Nanobody variants against a YlbF family regulator

The target was a YlbF family regulator from Phascolarctobacterium.

Target sequence: MNVYDCANELAKALKESHEFKKLQEARVVLKKDAQAEELANDFIKLSSEIELAKYQKQEVDKEKEEKLQKLSSLLSLNPTAMEYLHAFMRFQMMMADITKTINDVVKEAVGE

Starting nanobody, numbered sequentially: QVQLQESGGGLVQPGGSLRLSCAASGFTFSRYFMYWVRQAPEKGLEWVSTIFPNGFFSYYKDSVKGRFTVSRDNAKNTLYLQMNSLKPEDAAQYYCARSDDYGSAFSYGEYRGQGTQVTVSS

Backbone model:
């Protein structure tokens, strides 16, 4: 089986996963609620910026951390945004595991 | 099987502090959202705090924000709740809880321990 056939099989498996299906379901509900959608998107964007800064060992902007705490409080009061966020995080965890498997091969190839 | 065991409760005076612990076993702790919930006499379960699987983000019920801190040690399969500036209204049975396999935000009643009692009185 060549590499491209395996990639297609991986894509099929992703679409059939519980994580993908749950995220798709939560996204449909989220799209019907503009306030919830804005909250979820703002939280994901800001948390990603903060995580990247921490990963790169850069100092994190205190204003961003304070803004994230405020978004977290608003998020906790919005069931639709909460469900989307939880589904999003589960999917991202699965993708991170897959990416690590692939990246380990890349590292071996380039001597990392 | 999923097992969660809370400890660290007790009797404290108003303004005092307690640190709760929750030992987890029977599942891959680091992959789940974890919660603290509480129940006062004749009341329903009340959500207190949530912490992300990676431990980087947490959020709290407004009434405990700034006084309580949730944390986790994924290497020790342990969840913590540091409670400072305790008030009489914080007195309750405290439970740790795990998200379901799909990470639903509202499944924290299914997988929880037996709880630990926090009593606040002068």
């Amino acid at each position: 089986m060549n590499v491209y056939d395996c990639a297609n099989e991986l894509a099929k498996a992703l679409k059939e996963s519980h994580e993908f299906k749950k995220l798709q379901e939560a996204r449909v509900v989220l799209k019907k609620d503009a306030q919830a959608e804005e909250l979820a998107n703002d939280f994901i964007k800001l948390s990603s910026e903060i995580e990247l800064a921490k990963y790169q060992k850069q100092e994190v902007d205190k204003e961003k951390e304070e803004k994230l705490q405020k978004l977290s409080s608003l998020l906790s009061l919005n069931p639709t945004a909460m469900e989307y966020l939880h589904a999003f995080m589960r999917f991202q965890m699965m993708m991170a595991d897959i990416t690590k498997t692939i990246n380990d091969v890349v590292k071996e190839a380039v001597g990392e | 099987q999923v097992q969660l065991q809370e400890s660290g409760g007790g009797l404290v005076q108003p303004g005092g502090s307690l640190r709760l612990s929750c030992a987890a076993s029977g599942f891959t702790f680091s992959r789940y959202f974890m919660y603290w919930v509480r129940q006062a006499p004749e009341k329903g379960l009340e959500w207190v705090s949530t912490i992300f699987p990676n431990g980087f983000f947490s959020y709290y019920k407004d009434s405990v924000k700034g006084r309580f801190t949730v944390s986790r040690d994924n290497a020790k399969n342990t969840l913590y709740l540091q409670m400072n500036s305790l008030k009489p209204e914080d007195a309750a049975q405290y439970y740790c809880a795990r998200s379901d396999d799909y990470g639903s935000a509202f499944s924290y009643g299914e997988y929880r321990g037996q709880g630990t009692q926090v009593t606040v009185s002068s």

Every structure and binding outcome here came from prediction, and none was measured.

Candidate 1 carried A105L+F106I in CDR3. Binder Ala105 had rested against target Glu83 and His86, hydrogen bonding to both through its backbone, and Phe106 had covered target Pro79, Met82 and Glu83. The candidate was predicted to bind more weakly, so the starting design remained the parent. It could not be placed reliably on the target, which left the role of each mutation unclear.

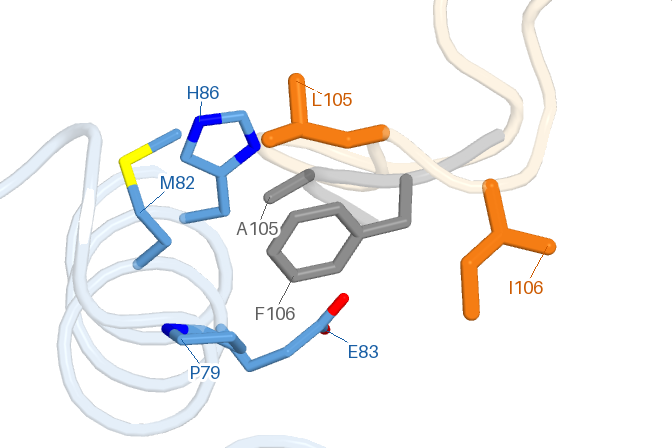
A105L+F106I overlaid on the parent's pose, with old side chains gray, new ones orange and target Pro79, Met82, Glu83 and His86 blue. In every panel, a dashed line is a polar contact in that particular model; only those that persist from model to model count as bonds in the text.

Candidate 2 introduced Y35L+F52W. Tyr35 in CDR1 had grazed target His86, while Phe52 in CDR2 had lain against target Phe43 and Met89. Predicted affinity rose, and this became the parent. Trp52 kept both contacts and added target Leu85, whereas Leu35 had no consistent partner. The larger ring may have filled the hydrophobic patch more completely, although this comparison did not separate the two mutations.

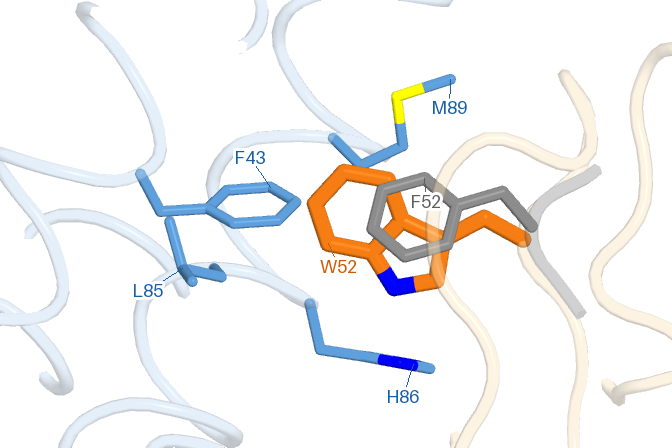
F52W beside target Phe43, Leu85, His86 and Met89.

Candidate 3 was Y59F+G103P. Tyr59 in CDR2 had touched target Met82, and the backbone of Gly103 in CDR3 had hydrogen bonded to target His86 and Arg90. The pair was predicted to be very harmful and was dropped. No dependable complex emerged. Proline restricts the backbone and lacks an amide hydrogen, so it may have disrupted a loop shape that glycine allowed.

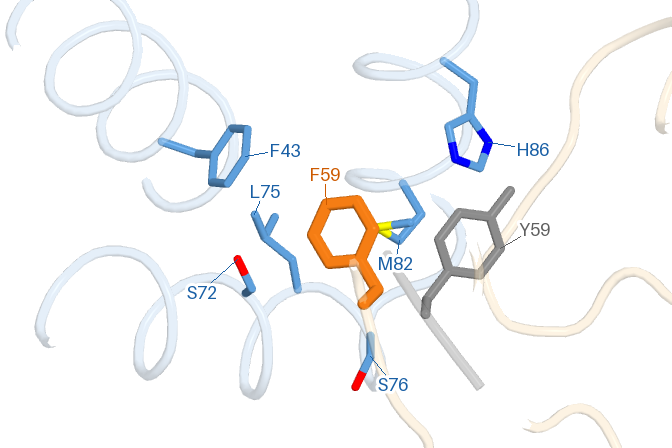
Y59F with target Phe43, Ser72, Leu75, Ser76, Met82 and His86.

In candidate 4, Y59F+S99E changed the same tyrosine on target Met82, along with CDR3 Ser99, which had only just reached target Arg90. It was predicted to bind more tightly and replaced the parent. Phe59 nestled among target Phe43, Ser72, Leu75 and Met82, while Glu99 formed a hydrogen bond to target His86 and a salt bridge with Arg90. Losing the hydroxyl plausibly suited a largely nonpolar pocket, and the new acid complemented the arginine, so either could have helped. The result also pointed to G103P as the likelier problem in candidate 3.

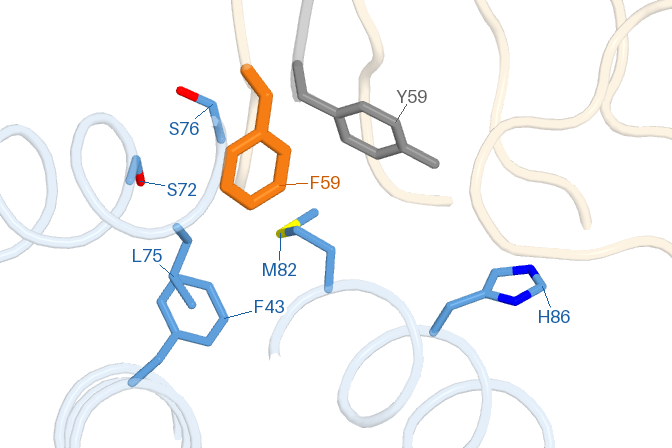
Y59F amid target Phe43, Ser72, Leu75 and Met82.

Candidate 5 made the single mutation S104E, at a CDR3 serine in light contact with target Lys22, Glu83 and His86. Predicted affinity fell sharply, and the parent was kept. Glu104 formed a salt bridge with target Lys22 but also sat near the negative charge of Glu83. Repulsion and added bulk probably outweighed the new pairing.

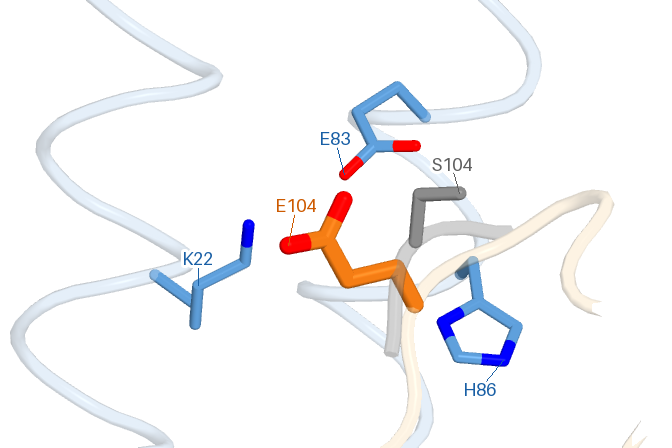
S104E near target Lys22, Glu83 and His86.

Candidate 6 combined R31Q+A105I. Arg31 in CDR1 had made a salt bridge with target Asp97, leaned on Met93 and hydrogen bonded through its backbone to Arg90. Binder Ala105 had sat on target Glu83 and His86, with a backbone hydrogen bond to the former. This was expected to be a much weaker binder and was set aside. Its placement was too uncertain to read, though a lost charge pair and crowding by the branched isoleucine were both possible causes.

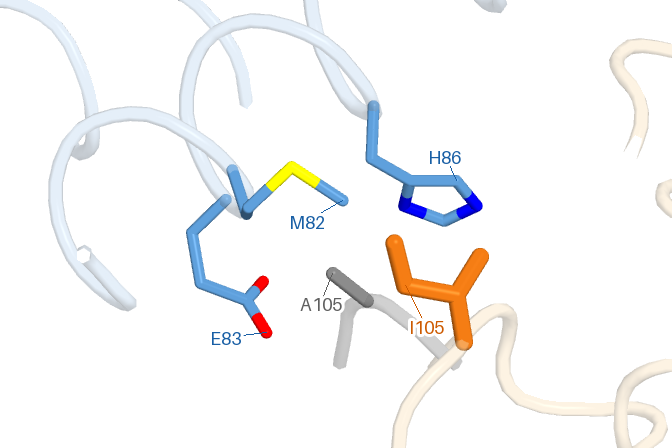
A105I next to target Met82, Glu83 and His86.

Candidate 7, F33N, replaced a CDR1 ring that had lain across target His86 and Met89. The mutation was predicted to be severely harmful and was not retained. No reliable binding geometry was found. A small polar amide presumably could not supply the broad nonpolar surface that phenylalanine had presented to this helix.

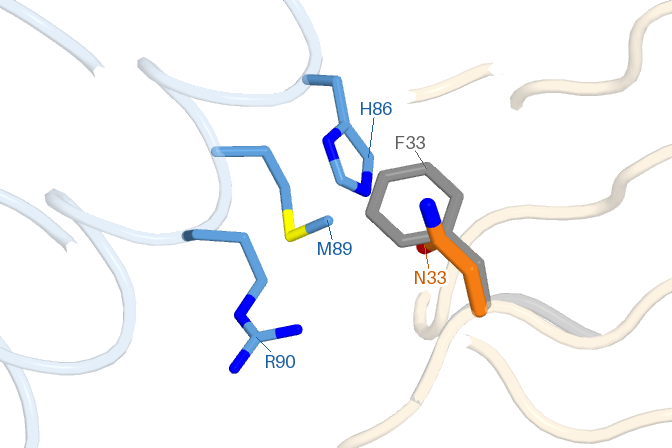
F33N with target His86, Met89 and Arg90.

Candidate 8 carried A105P, at the alanine that touched target Glu83 and His86 and made a backbone hydrogen bond to Glu83. Predicted affinity fell, leaving the parent in place. Pro105 touched both residues and target Met82 as well, but the hydrogen bond was gone. Proline cannot donate such a bond, and the extra packing apparently did not compensate.

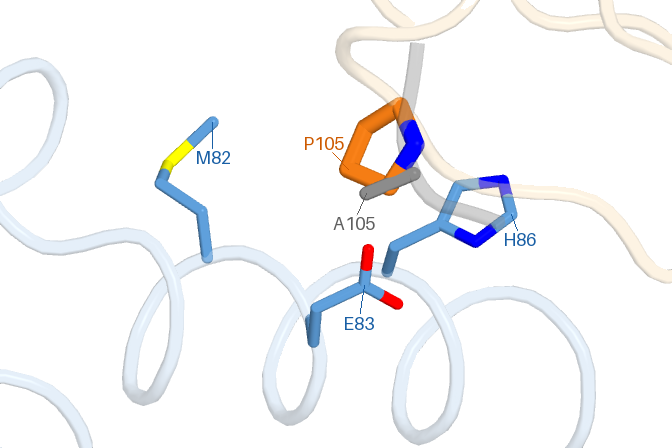
A105P alongside target Met82, Glu83 and His86.

Candidate 9 introduced F56M in CDR2, where the phenylalanine had rested on target Glu51 and Lys54. It was expected to be a stronger binder and became the parent. Met56 touched the same two residues, and binder framework Lys65 gained a contact with target Ser73. A flexible chain may have fitted between long charged side chains more easily than a rigid ring, but the contacts offered no clear explanation.

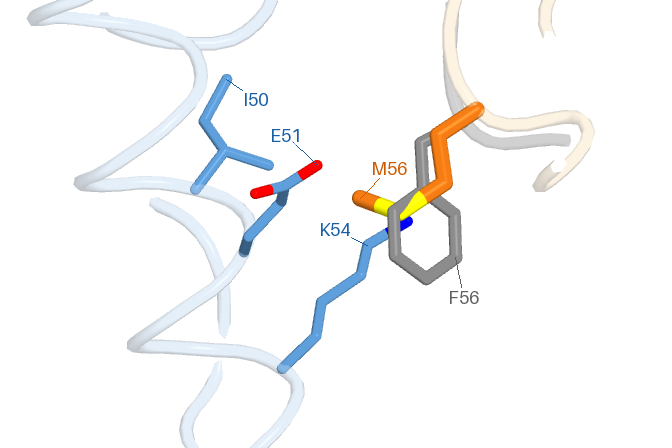
F56M beside target Ile50, Glu51 and Lys54.

Candidate 10 altered adjacent CDR3 residues with Y102K+G103S. Tyr102 had pressed against target His18, and Gly103 had skimmed target Lys22 and His86. The candidate was predicted to bind far more weakly and was discarded. Both new residues made only marginal contact, and binder Ser104 lost a hydrogen bond to target Glu83. Removing the ring, bringing a positive charge near target Lys22 or stiffening the loop could each have contributed.

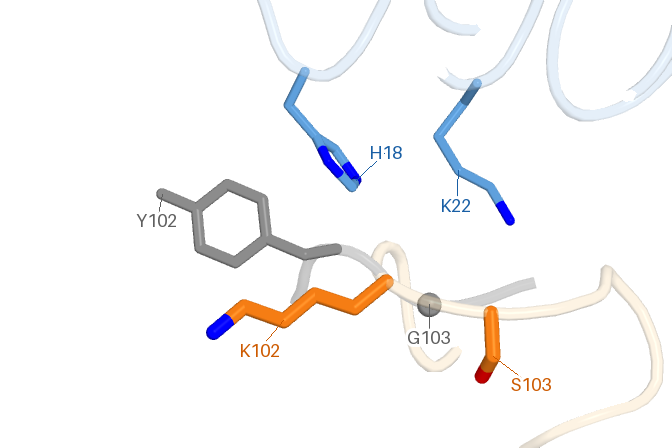
Y102K+G103S with target His18 and Lys22.

Candidate 11 was S104R, at the serine that hydrogen bonded to target Glu83 in this parent. The change was predicted to be very harmful and was not adopted. Despite its opposite charge, Arg104 scarcely met target Glu83, and the hydrogen bond disappeared. With both an acid and a base faring poorly, the site seemed to prefer a small neutral residue.

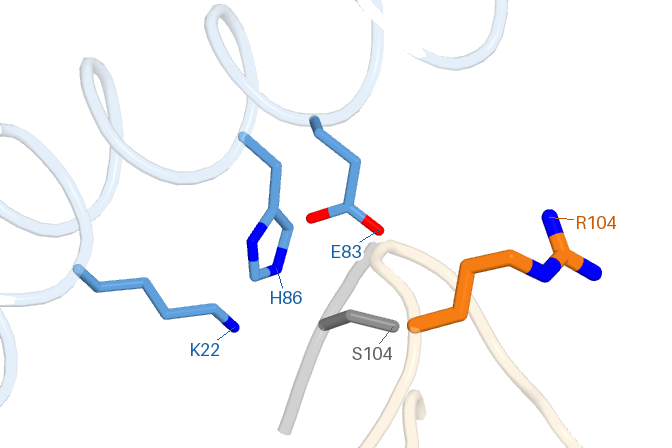
S104R among target Lys22, Glu83 and His86.

Candidate 12, F59W, enlarged the ring seated among target Phe43, Ser72, Leu75 and Met82. It was expected to be a weaker binder, so Phe59 stayed. Of those partners, Trp59 retained only Met82, and the contacts of binder Met56 and Phe57 shifted. The indole was probably too large for the pocket, in contrast to the site that had accommodated Trp52.

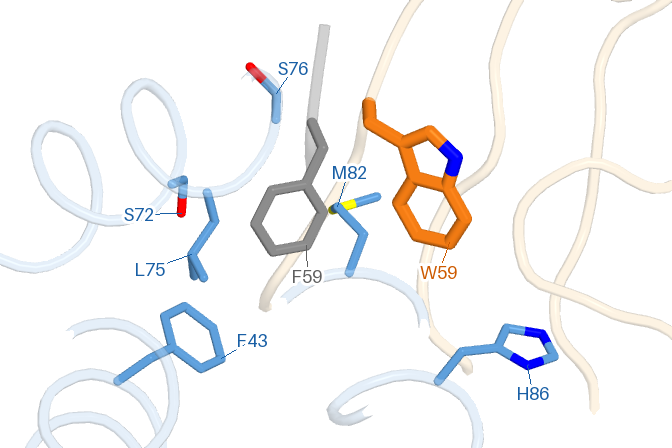
F59W with target Phe43, Ser72, Leu75 and Met82.

Candidate 13 carried R31Q+N54L. Binder Arg31 had engaged target Asp97, Met93 and Arg90, despite sharing a charge with the last, and Asn54 in CDR2 had hydrogen bonded to target Glu51. Predicted affinity fell steeply, and the parent stood. Gln31 kept only the contact with target Met93, and Leu54 found no lasting partner. The lost salt bridge and hydrogen bonds likely explained the decline, though it could not be divided between the mutations.

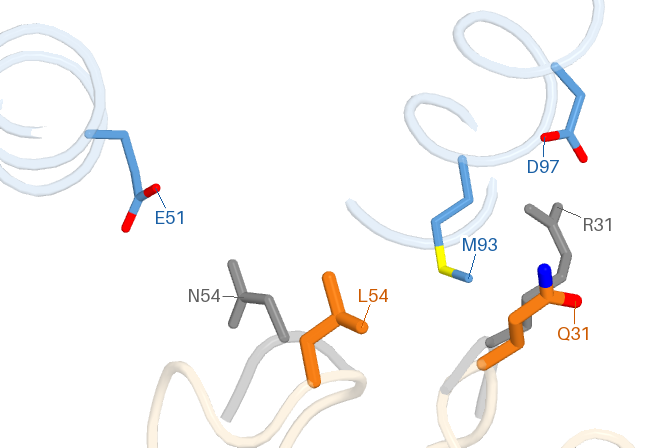
R31Q+N54L near target Glu51, Met93 and Asp97.

Candidate 14, L35Y, restored the starting CDR1 residue in place of a leucine that had made no regular contact with the target. The mutation was predicted to be helpful and was carried forward. Tyr35 merely brushed target His86, too little to explain the gain, though it may have supported neighbouring binder loops. This suggested that F52W had driven the improvement in candidate 2.

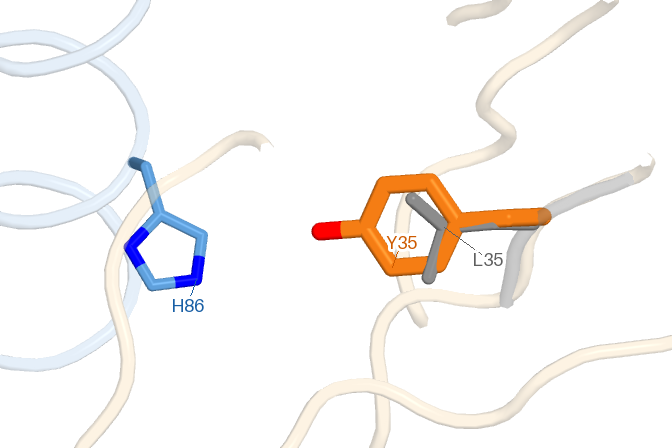
L35Y next to target His86.

Candidate 15 combined F59N+G103T. Binder Phe59 had filled the pocket of target Phe43, Ser72, Leu75 and Met82, and Gly103 had lightly met target Lys22 and His86. It was predicted to bind much more weakly, and neither mutation was kept. Asn59 touched target Ser76 instead of the pocket, while Thr103 made the same faint contacts as glycine. Lost hydrophobic packing was a plausible cause, but strain in CDR3 could not be excluded.

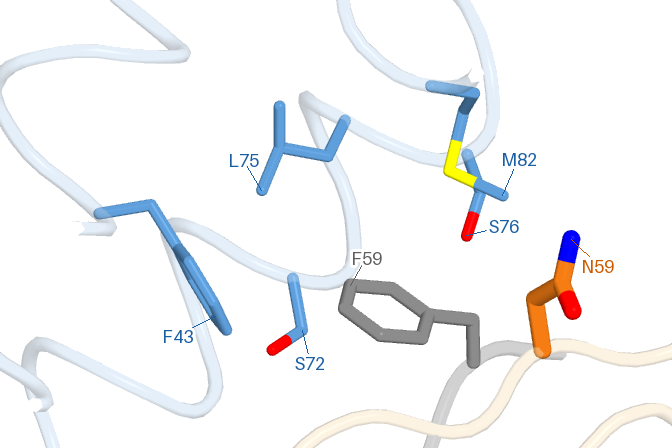
F59N with target Phe43, Ser72, Leu75, Ser76 and Met82.

Candidate 16, F59Y+F106Y, added a hydroxyl to the ring in that pocket and another to the CDR3 ring on target Met82. A far weaker binder was expected, and the parent was unchanged. Tyr59 contacted target Ser76 and Met82 but none of the other pocket residues, and Tyr106 hardly reached Met82. Burying an unpaired hydroxyl is costly, which may have displaced both rings. The behaviour at position 59 agreed with candidate 4, although neither comparison isolated it.

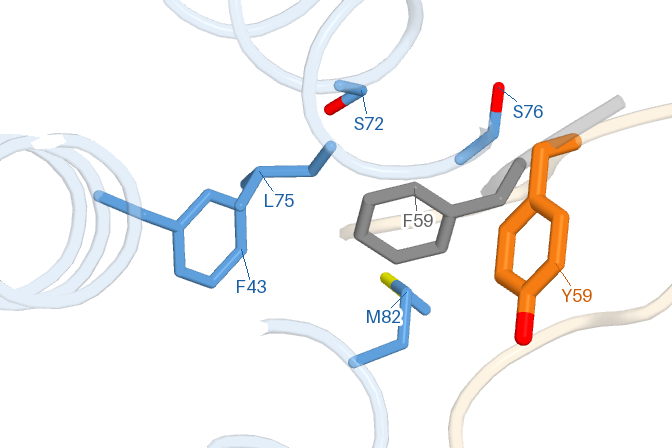
F59Y beside target Phe43, Ser72, Leu75, Ser76 and Met82.

Candidate 17 introduced S104Y at the serine bonded to target Glu83. It was predicted to bind more weakly and was not kept. Tyr104 lay against target Lys22 and Glu83 without the hydrogen bond. The penalty was smaller than for glutamate or arginine, perhaps because a neutral ring offered some packing without placing a charge between two oppositely charged neighbours.

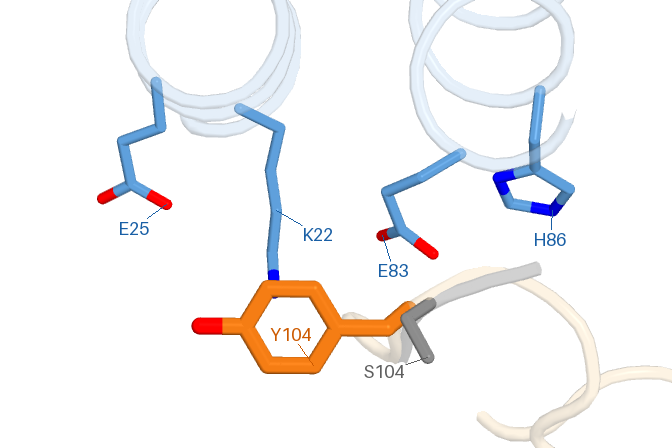
S104Y with target Lys22, Glu25, Glu83 and His86.

Candidate 18 was P53L+E99Y. Pro53 in CDR2 had sat on target Met89 and Met93, and binder Glu99 had made its hydrogen bond to target His86 and salt bridge with Arg90. The pair was predicted to be strongly harmful and was rejected. The modelled complex was too uncertain to interpret. Tyrosine could not have preserved the salt bridge, and leucine may have reshaped CDR2, but their separate effects were unknown.

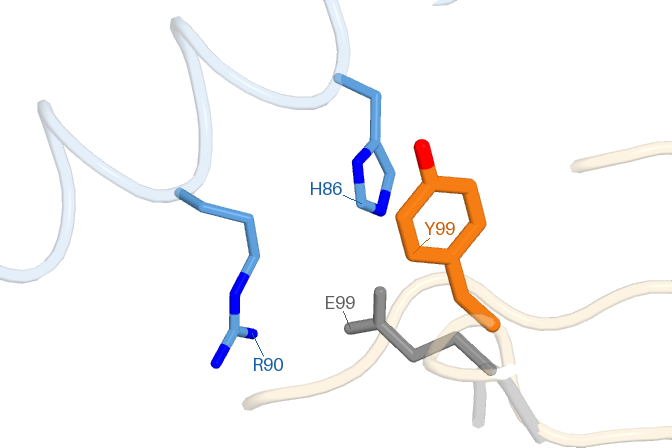
E99Y overlaid on the parent's pose, with target His86 and Arg90.

The best design overall was candidate 14, which differed from the start by F52W+F56M+Y59F+S99E. It was predicted to bind far more tightly than the starting nanobody, with a confidently modelled interface.

Final sequence: QVQLQESGGGLVQPGGSLRLSCAASGFTFSRYFMYWVRQAPEKGLEWVSTIWPNGMFSFYKDSVKGRFTVSRDNAKNTLYLQMNSLKPEDAAQYYCAREDDYGSAFSYGEYRGQGTQVTVSS

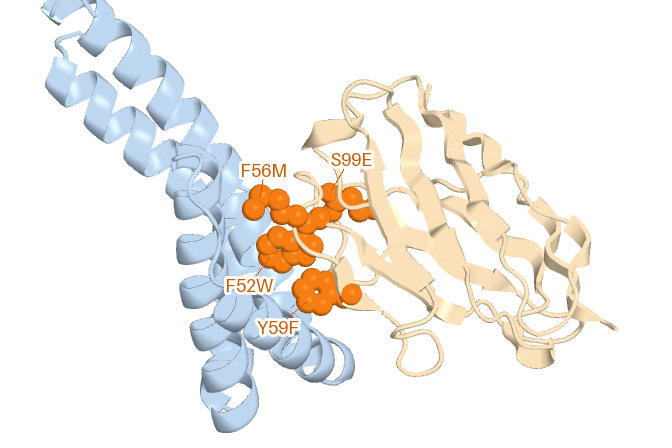
The whole final complex, with the target pale blue, the binder pale orange and side chains that differ from the start as orange spheres.

The predictions favored a hydrophobic core laid across the target's helices, with each ring matched to its site. Binder Trp52 covered target Phe43, Leu85 and Met89, binder Phe33 covered target His86, Met89 and Arg90, and binder Phe59 occupied the pocket beside target Leu75 and Met82. Pro53, Phe57, Tyr102 and Phe106 extended the binder's packing, with methionine preferred over phenylalanine at position 56 and tyrosine over leucine at 35. Around this core they favored complementary polar groups: binder Glu99 facing target His86 and Arg90, binder Arg31 facing target Asp97, and binder Asn54 facing target Glu51. Target Glu83 was best served by small CDR3 residues, through Ser104 and the backbone of Ala105.

Single mutations argued against a small polar residue at binder position 33, tryptophan at 59, large or charged side chains at 104 and proline at 105. Paired mutations gave less direct grounds to avoid polar groups at 59, bulky residues at 105, replacing Gly103 or Phe106, and removing either salt bridge.